Client: The target is a DNA packaging protein from Moraxellaceae: MISPEITLDEVKKSLAITHTANDDYILSLIPTAIQHVEDDIDRPLNDAICLTADGETKLPLRQAILMMVGTLYDQRTSQQVERIYDNPAYARLTAKYRRMGV

The starting nanobody, numbered sequentially along its chain, is: QVQLVETGGGSVQAGDSLTLSCAASERLLGVIEIGWYRQVPGKEREPVAALNSYDGKINYADSVEGRFTISRDNAKNTMYLRMSSLKPEDTAVYYCAAEVRNRGGEKESYWGQGTQVTVSS

Predicted complex (target, then binder):
């Protein structure tokens, strides 16, 4: 990747955040969220299977990253990433991109 | 460690087009801003065009707007600067640079070694 997969504005829109107080914190969560999604599918997001013809991250993977940022950002439910794995929507978004043959 | 390598520089005539490439040695995570800078000998390095992570928009210097275009190929970790309608004033060393936020929340900058662009009248 040579360009951002997800912008700050996309995250804030997804989380309904209208202020700027946590902008630097949210920016720090994005690379962590991306790393978690890549670990979960056992492939980097610049793998051709993860990219549109225009070289952008495919929409299900973009949504998975947004869900992961939201999980990391939610301070009221403990900062444990494991809760996203109980969400079947996340599994559905990532399923077709997972590397076969563990 | 990430390395940025510019290619595609050279000597051309005024009015010609030229495309620069910036290849990263590995994918970049946490990009805050990435783009192109240029330096004329004896002057300060100046921004030419940069993509930011706030809204994903590209900001072009006024002197190049409408003539230069950034594009990218994420599968190859490569960014391009297409320069058209080149002028002698565009003669400079062109640098690719990225500012990223690492996992520890600290900002880091990576710079290429530069590629010479010379535009003759």

Consultant: None of these binders has been made or tested; all structures and binding effects are predictions.

Client: Do the binder mutations L28S and S53Y together favour or disfavour binding?

Consultant: They strongly disfavour predicted binding. In the starting design, our reference, L28 in CDR1 touches target I2 and forms a backbone hydrogen bond with target M1. S53 in CDR2 rests on target P4 and pairs its backbone with target L8. The variant has no reliable placement, so the cause is unclear.

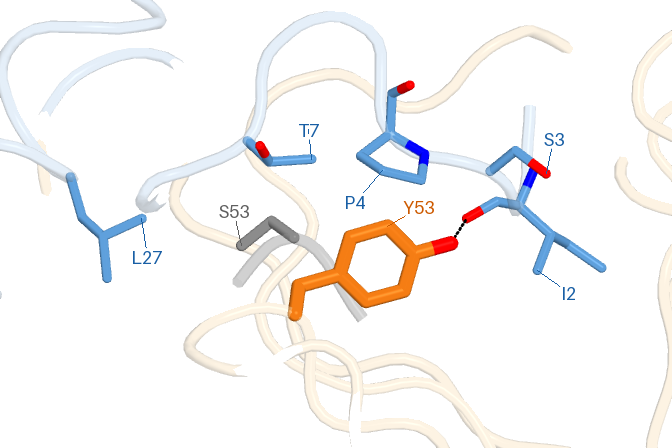
S53Y is shown near target I2, S3, P4, T7 and L27, with the old side chain gray, the new one orange and target residues blue. The close-ups each come from a single predicted structure, whose polar contacts are dashed; the discussion ignores those that don't recur across predictions.

Client: Is S53T with Y54K an improvement on the reference?

Consultant: No, a predicted step backward. T53 keeps serine's contacts, and K54 keeps the backbone bond to target D9, but the tyrosine's packing against target L8 and L27 disappears. Losing that hydrophobic contact probably outweighs any relief from binder D55 no longer sitting near the like-charged target D9.

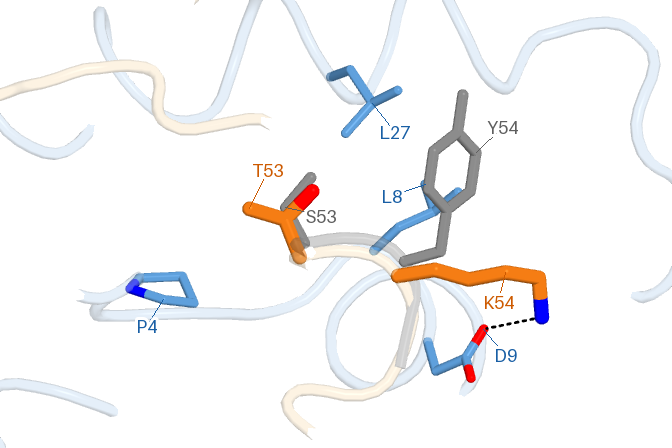
Y54K and S53T are shown with target P4, L8, D9 and L27.

Client: Do I34L and S53M make the binder stickier?

Consultant: No, it is predicted to be less sticky. The binder's I34, in CDR1, normally lies against target I2. Both replacements are hydrophobic, but without a dependable model of the complex, neither can be singled out.

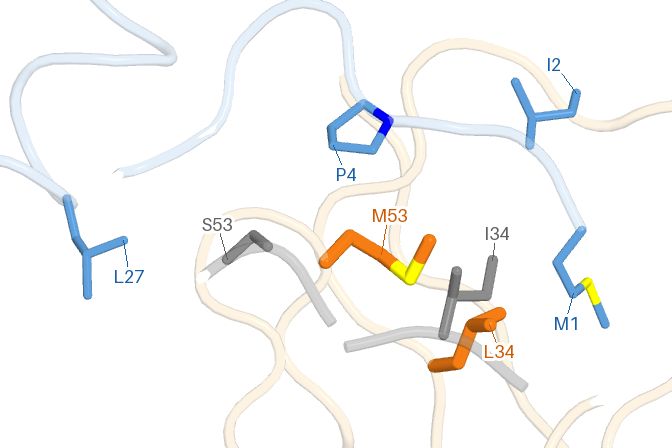
S53M and I34L are shown with target M1, I2, P4 and L27.

Client: Do I34Y and S53L hurt binding?

Consultant: Yes, predicted binding suffers badly. Larger side chains might crowd target I2 and P4, which the original residues touch, but the variant's position is too uncertain to confirm that.

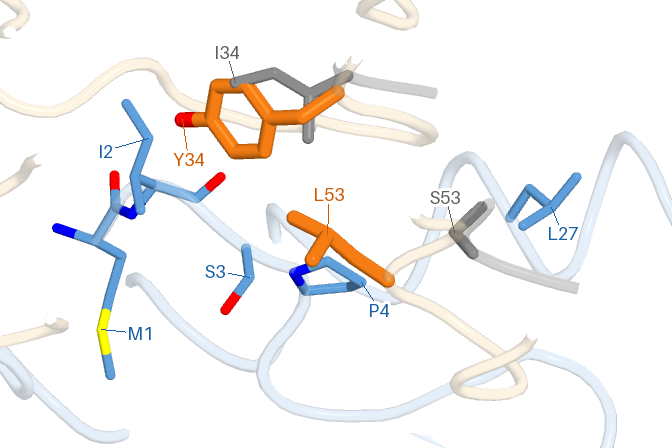
S53L and I34Y are overlaid on the reference pose near target I2, P4 and L27.

Client: Which way do Y54F and G56S move binding?

Consultant: They are predicted to disfavour it. These CDR2 mutations remove a hydroxyl from the ring lying on target L8 and L27, and add a side chain where glycine grazes target T7. No trustworthy arrangement emerges to explain the decline.

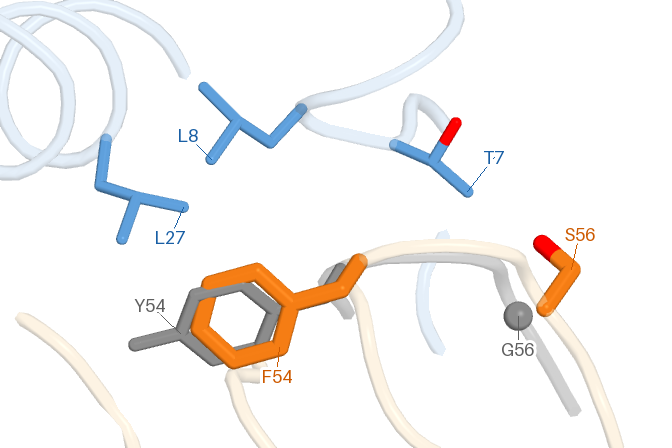
Y54F and G56S are shown with target T7, L8 and L27.

Client: Does L28I with G56N improve on the reference?

Consultant: No, the prediction is worse. Isoleucine moves the side chain's branch point beside target M1 and I2, while asparagine replaces a flexible glycine. Both designs that replace G56 fare worse, but each carries a second mutation and neither yields reliable contacts.

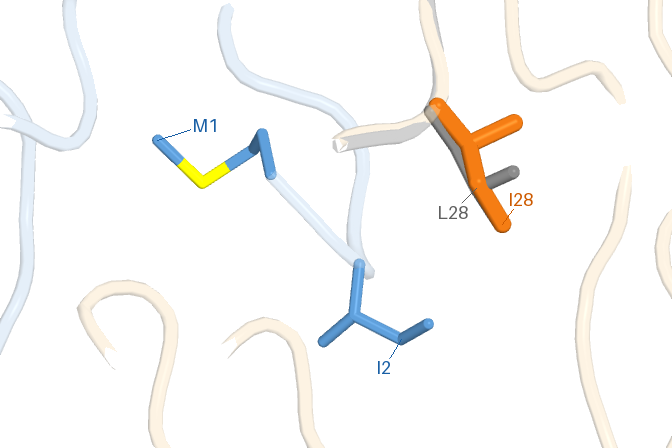
L28I is shown with target M1 and I2.

Client: Does G30R alone make the binder stickier?

Consultant: No, far less sticky in the prediction. G30 in CDR1 only brushes target P31. The variant cannot be placed with confidence; perhaps arginine lacks room, or the loop needs glycine's backbone freedom.

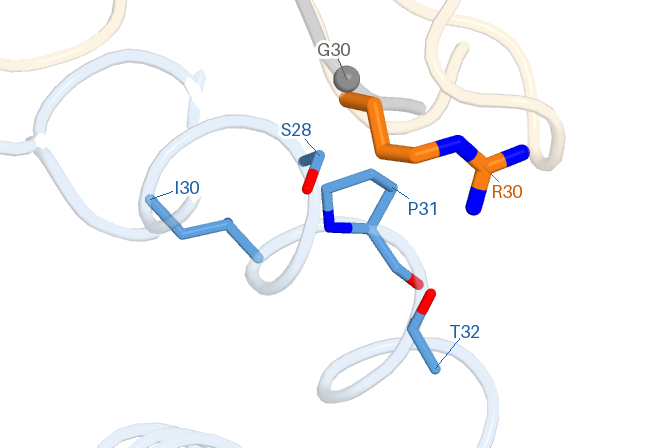
G30R is overlaid on the reference pose near target S28, I30, P31 and T32.

Client: Does R101Y hurt binding?

Consultant: No, it is predicted to help, and this design becomes the reference. R101 in CDR3 forms a salt bridge with target D24 and touches target L27 and S28. Tyrosine gives up the bridge, keeps both other contacts and reaches target P31. An aromatic ring seems to suit this helix face better than a flexible, charged chain.

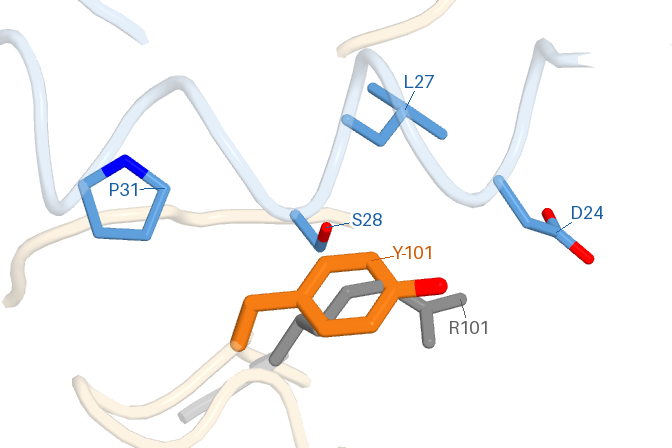
R101Y is shown with target D24, L27, S28 and P31.

Client: Do L28R and G105L favour or disfavour binding?

Consultant: They disfavour it in the model. R28 gains a salt bridge to target E38, a hydrogen bond to target Q35 and packing against target I34 and Q35, but loses the backbone bond to target M1. Binder V31 also loses target P4, and R72 loses its packing on target I2 and hydrogen bond to target S3. L105 in CDR3 remains peripheral. The new contacts apparently cannot repay a looser hold on the target's N-terminal segment.

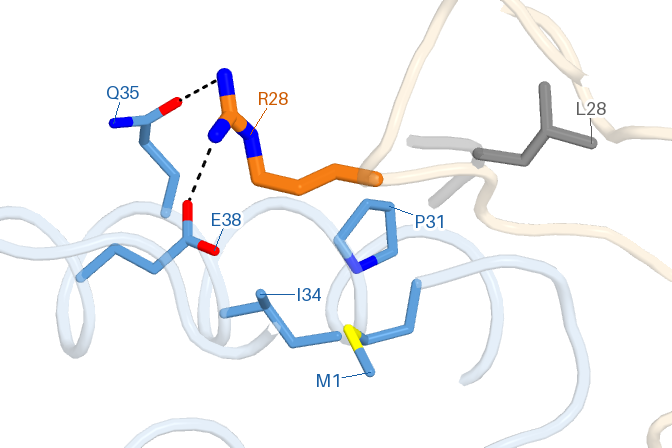
L28R is shown with the old binder overlaid on the new pose, near target M1, I34, Q35 and E38.

Client: Is S53I alone an improvement?

Consultant: No, a large predicted step backward. A branched hydrophobic residue replaces the small serine beside target P4 and L8. The complex is too uncertain for contacts to explain the result.

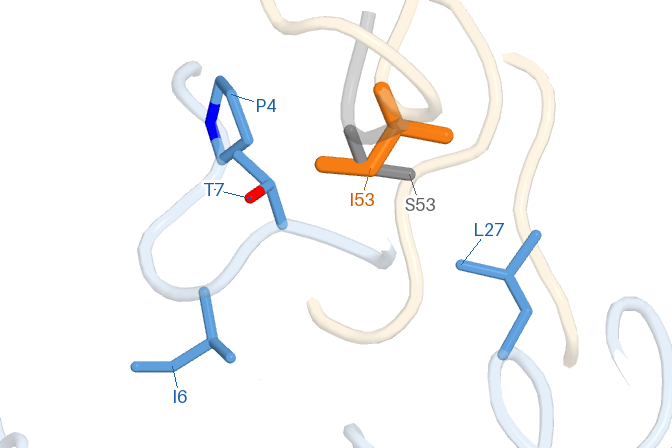
S53I is shown with target P4, I6, T7 and L27.

Client: Do R27L and S53V make it stickier?

Consultant: No, it is expected to be less sticky. In CDR1, binder L27 touches target M1 and N46 but cannot keep arginine's salt bridge to target E38. V53 trades target P4 for target L27, and framework N74 loses hydrogen bonds to the backbone of target I2 and S3. These polar losses may outweigh new packing by binder L28 and L29.

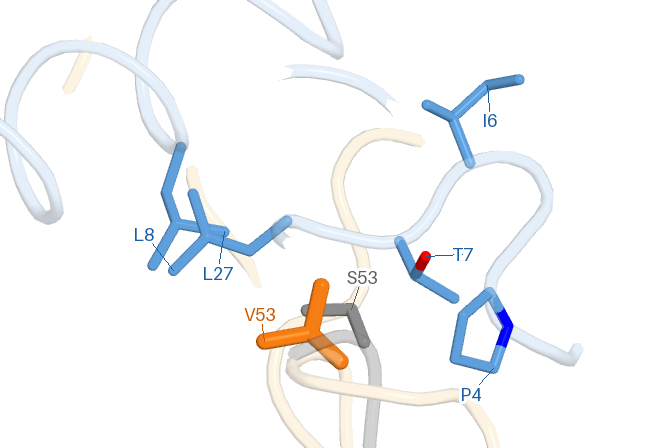
S53V is shown with target P4, I6, T7, L8 and L27.

Client: Do L28I and V31I hurt binding?

Consultant: No, they help predicted binding, and both join the reference. I28 preserves the backbone bond to target M1. In the same loop, I31 keeps valine's contacts with target S3 and P4 and adds target I2, although Y101 loses target P31. The extra carbon at binder position 31 plausibly improves the fit, but no design isolates it.

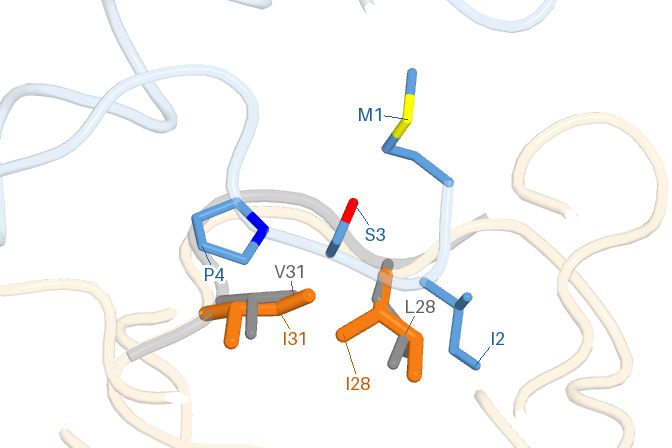
V31I and L28I are shown with target M1, I2, S3 and P4.

Client: Does K107R favour or disfavour binding?

Consultant: Neither, by prediction, so the reference keeps lysine. K107 in CDR3 has no consistent target contact, whereas arginine forms a salt bridge with target D24. Such pairs can gain little because both charges are already well solvated by water.

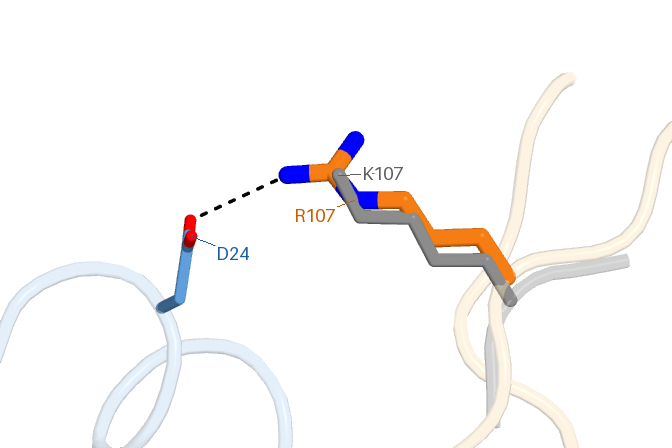
K107R is shown with target D24.

Client: Is Y54F with Y101V an improvement?

Consultant: No, a computed step backward. F54 still lies on target L8 and L27 and bonds to target D9, but loses the reference's backbone bond to target L8. V101 retains target L27 and S28 and adds target P31, while binder L51 loses target S3. The lost bond or valine's smaller surface could be responsible.

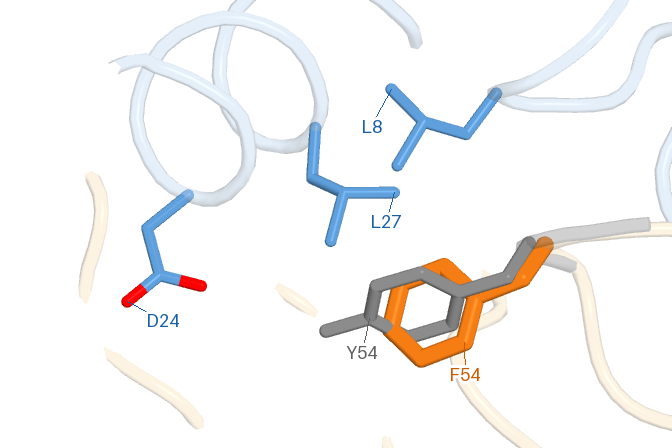
Y54F is shown with target L8, D24 and L27.

Client: Do S53I and R103L make the binder stickier?

Consultant: Yes, it is predicted to be stickier, and both enter the reference. I53 keeps serine's contacts and adds target T7, L27 and I30. In CDR3, L103 exchanges arginine's hydrogen bond and packing with target Q35 for contact with target P31. Binder L29 gains target I34 and K107 bridges to target D24, while R27 leaves target P44 and N46.

Broader hydrophobic coverage of the helix may explain the gain. Since S53I alone fares far worse in an earlier reference, its effect seems to depend on R103L, on L28I and V31I, or on their combination.

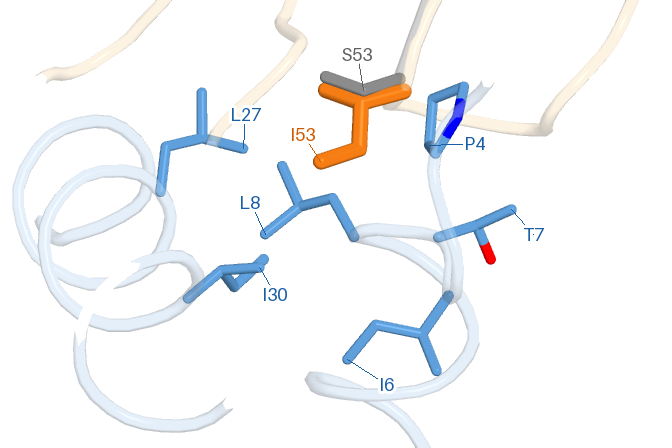
S53I is shown with target P4, T7, L8, L27 and I30.

Client: Do I53Y and D55S hurt binding?

Consultant: Yes, severely in the prediction, so the reference stands. Y53 touches target E5 but loses all of isoleucine's packing and the backbone bond to target L8. S55, like the aspartate, only skims target T7. Binder I28 loses its bond to target M1, and L29 and I31 lose packing too, suggesting that the bulky ring displaces the binder, though D55S may contribute.

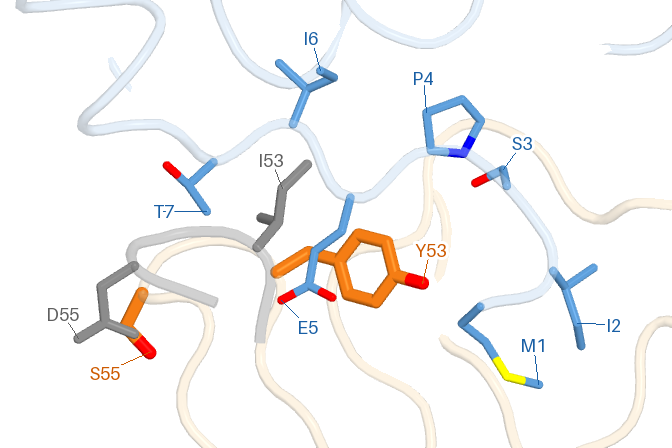
I53Y and D55S are shown with target M1 through T7.

Client: Which design is best overall?

Consultant: The one carrying L28I, V31I, S53I, R101Y and R103L. It has a confidently modelled interface and is predicted to bind far better than the start: QVQLVETGGGSVQAGDSLTLSCAASERILGIIEIGWYRQVPGKEREPVAALNIYDGKINYADSVEGRFTISRDNAKNTMYLRMSSLKPEDTAVYYCAAEVYNLGGEKESYWGQGTQVTVSS

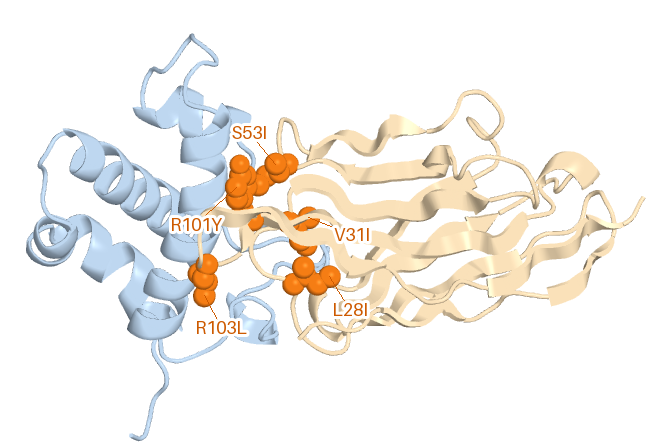
The whole final complex shows the target in pale blue, the binder in pale orange and the mutated side chains as orange spheres.

Client: What does this target want from a binder?

Consultant: The predictions favour a close hold on the target's N-terminal segment. Binder positions 28, 53 and 54 pair their backbones with target M1, L8 and D9, while the aliphatic binder residues I31, I34 and L51 cover target I2 to P4. Framework R72, N74 and N77 add hydrogen bonds, and binder R27 and R72 form salt bridges with target E38 and E56.

Around target L8 and the helix from L27 to I34, they favour hydrophobic binder surfaces: tyrosines at 54 and 101, leucines at 29 and 103, and isoleucine at 53, the last only alongside the other retained mutations.

They argue against arginine at binder position 30 and, more tentatively because the mutations come in pairs, against tyrosine at 53 or replacing binder R27, I34, Y54 or G56. An extra salt bridge brings no assured predicted gain, particularly when it costs contacts with the target's N-terminal segment.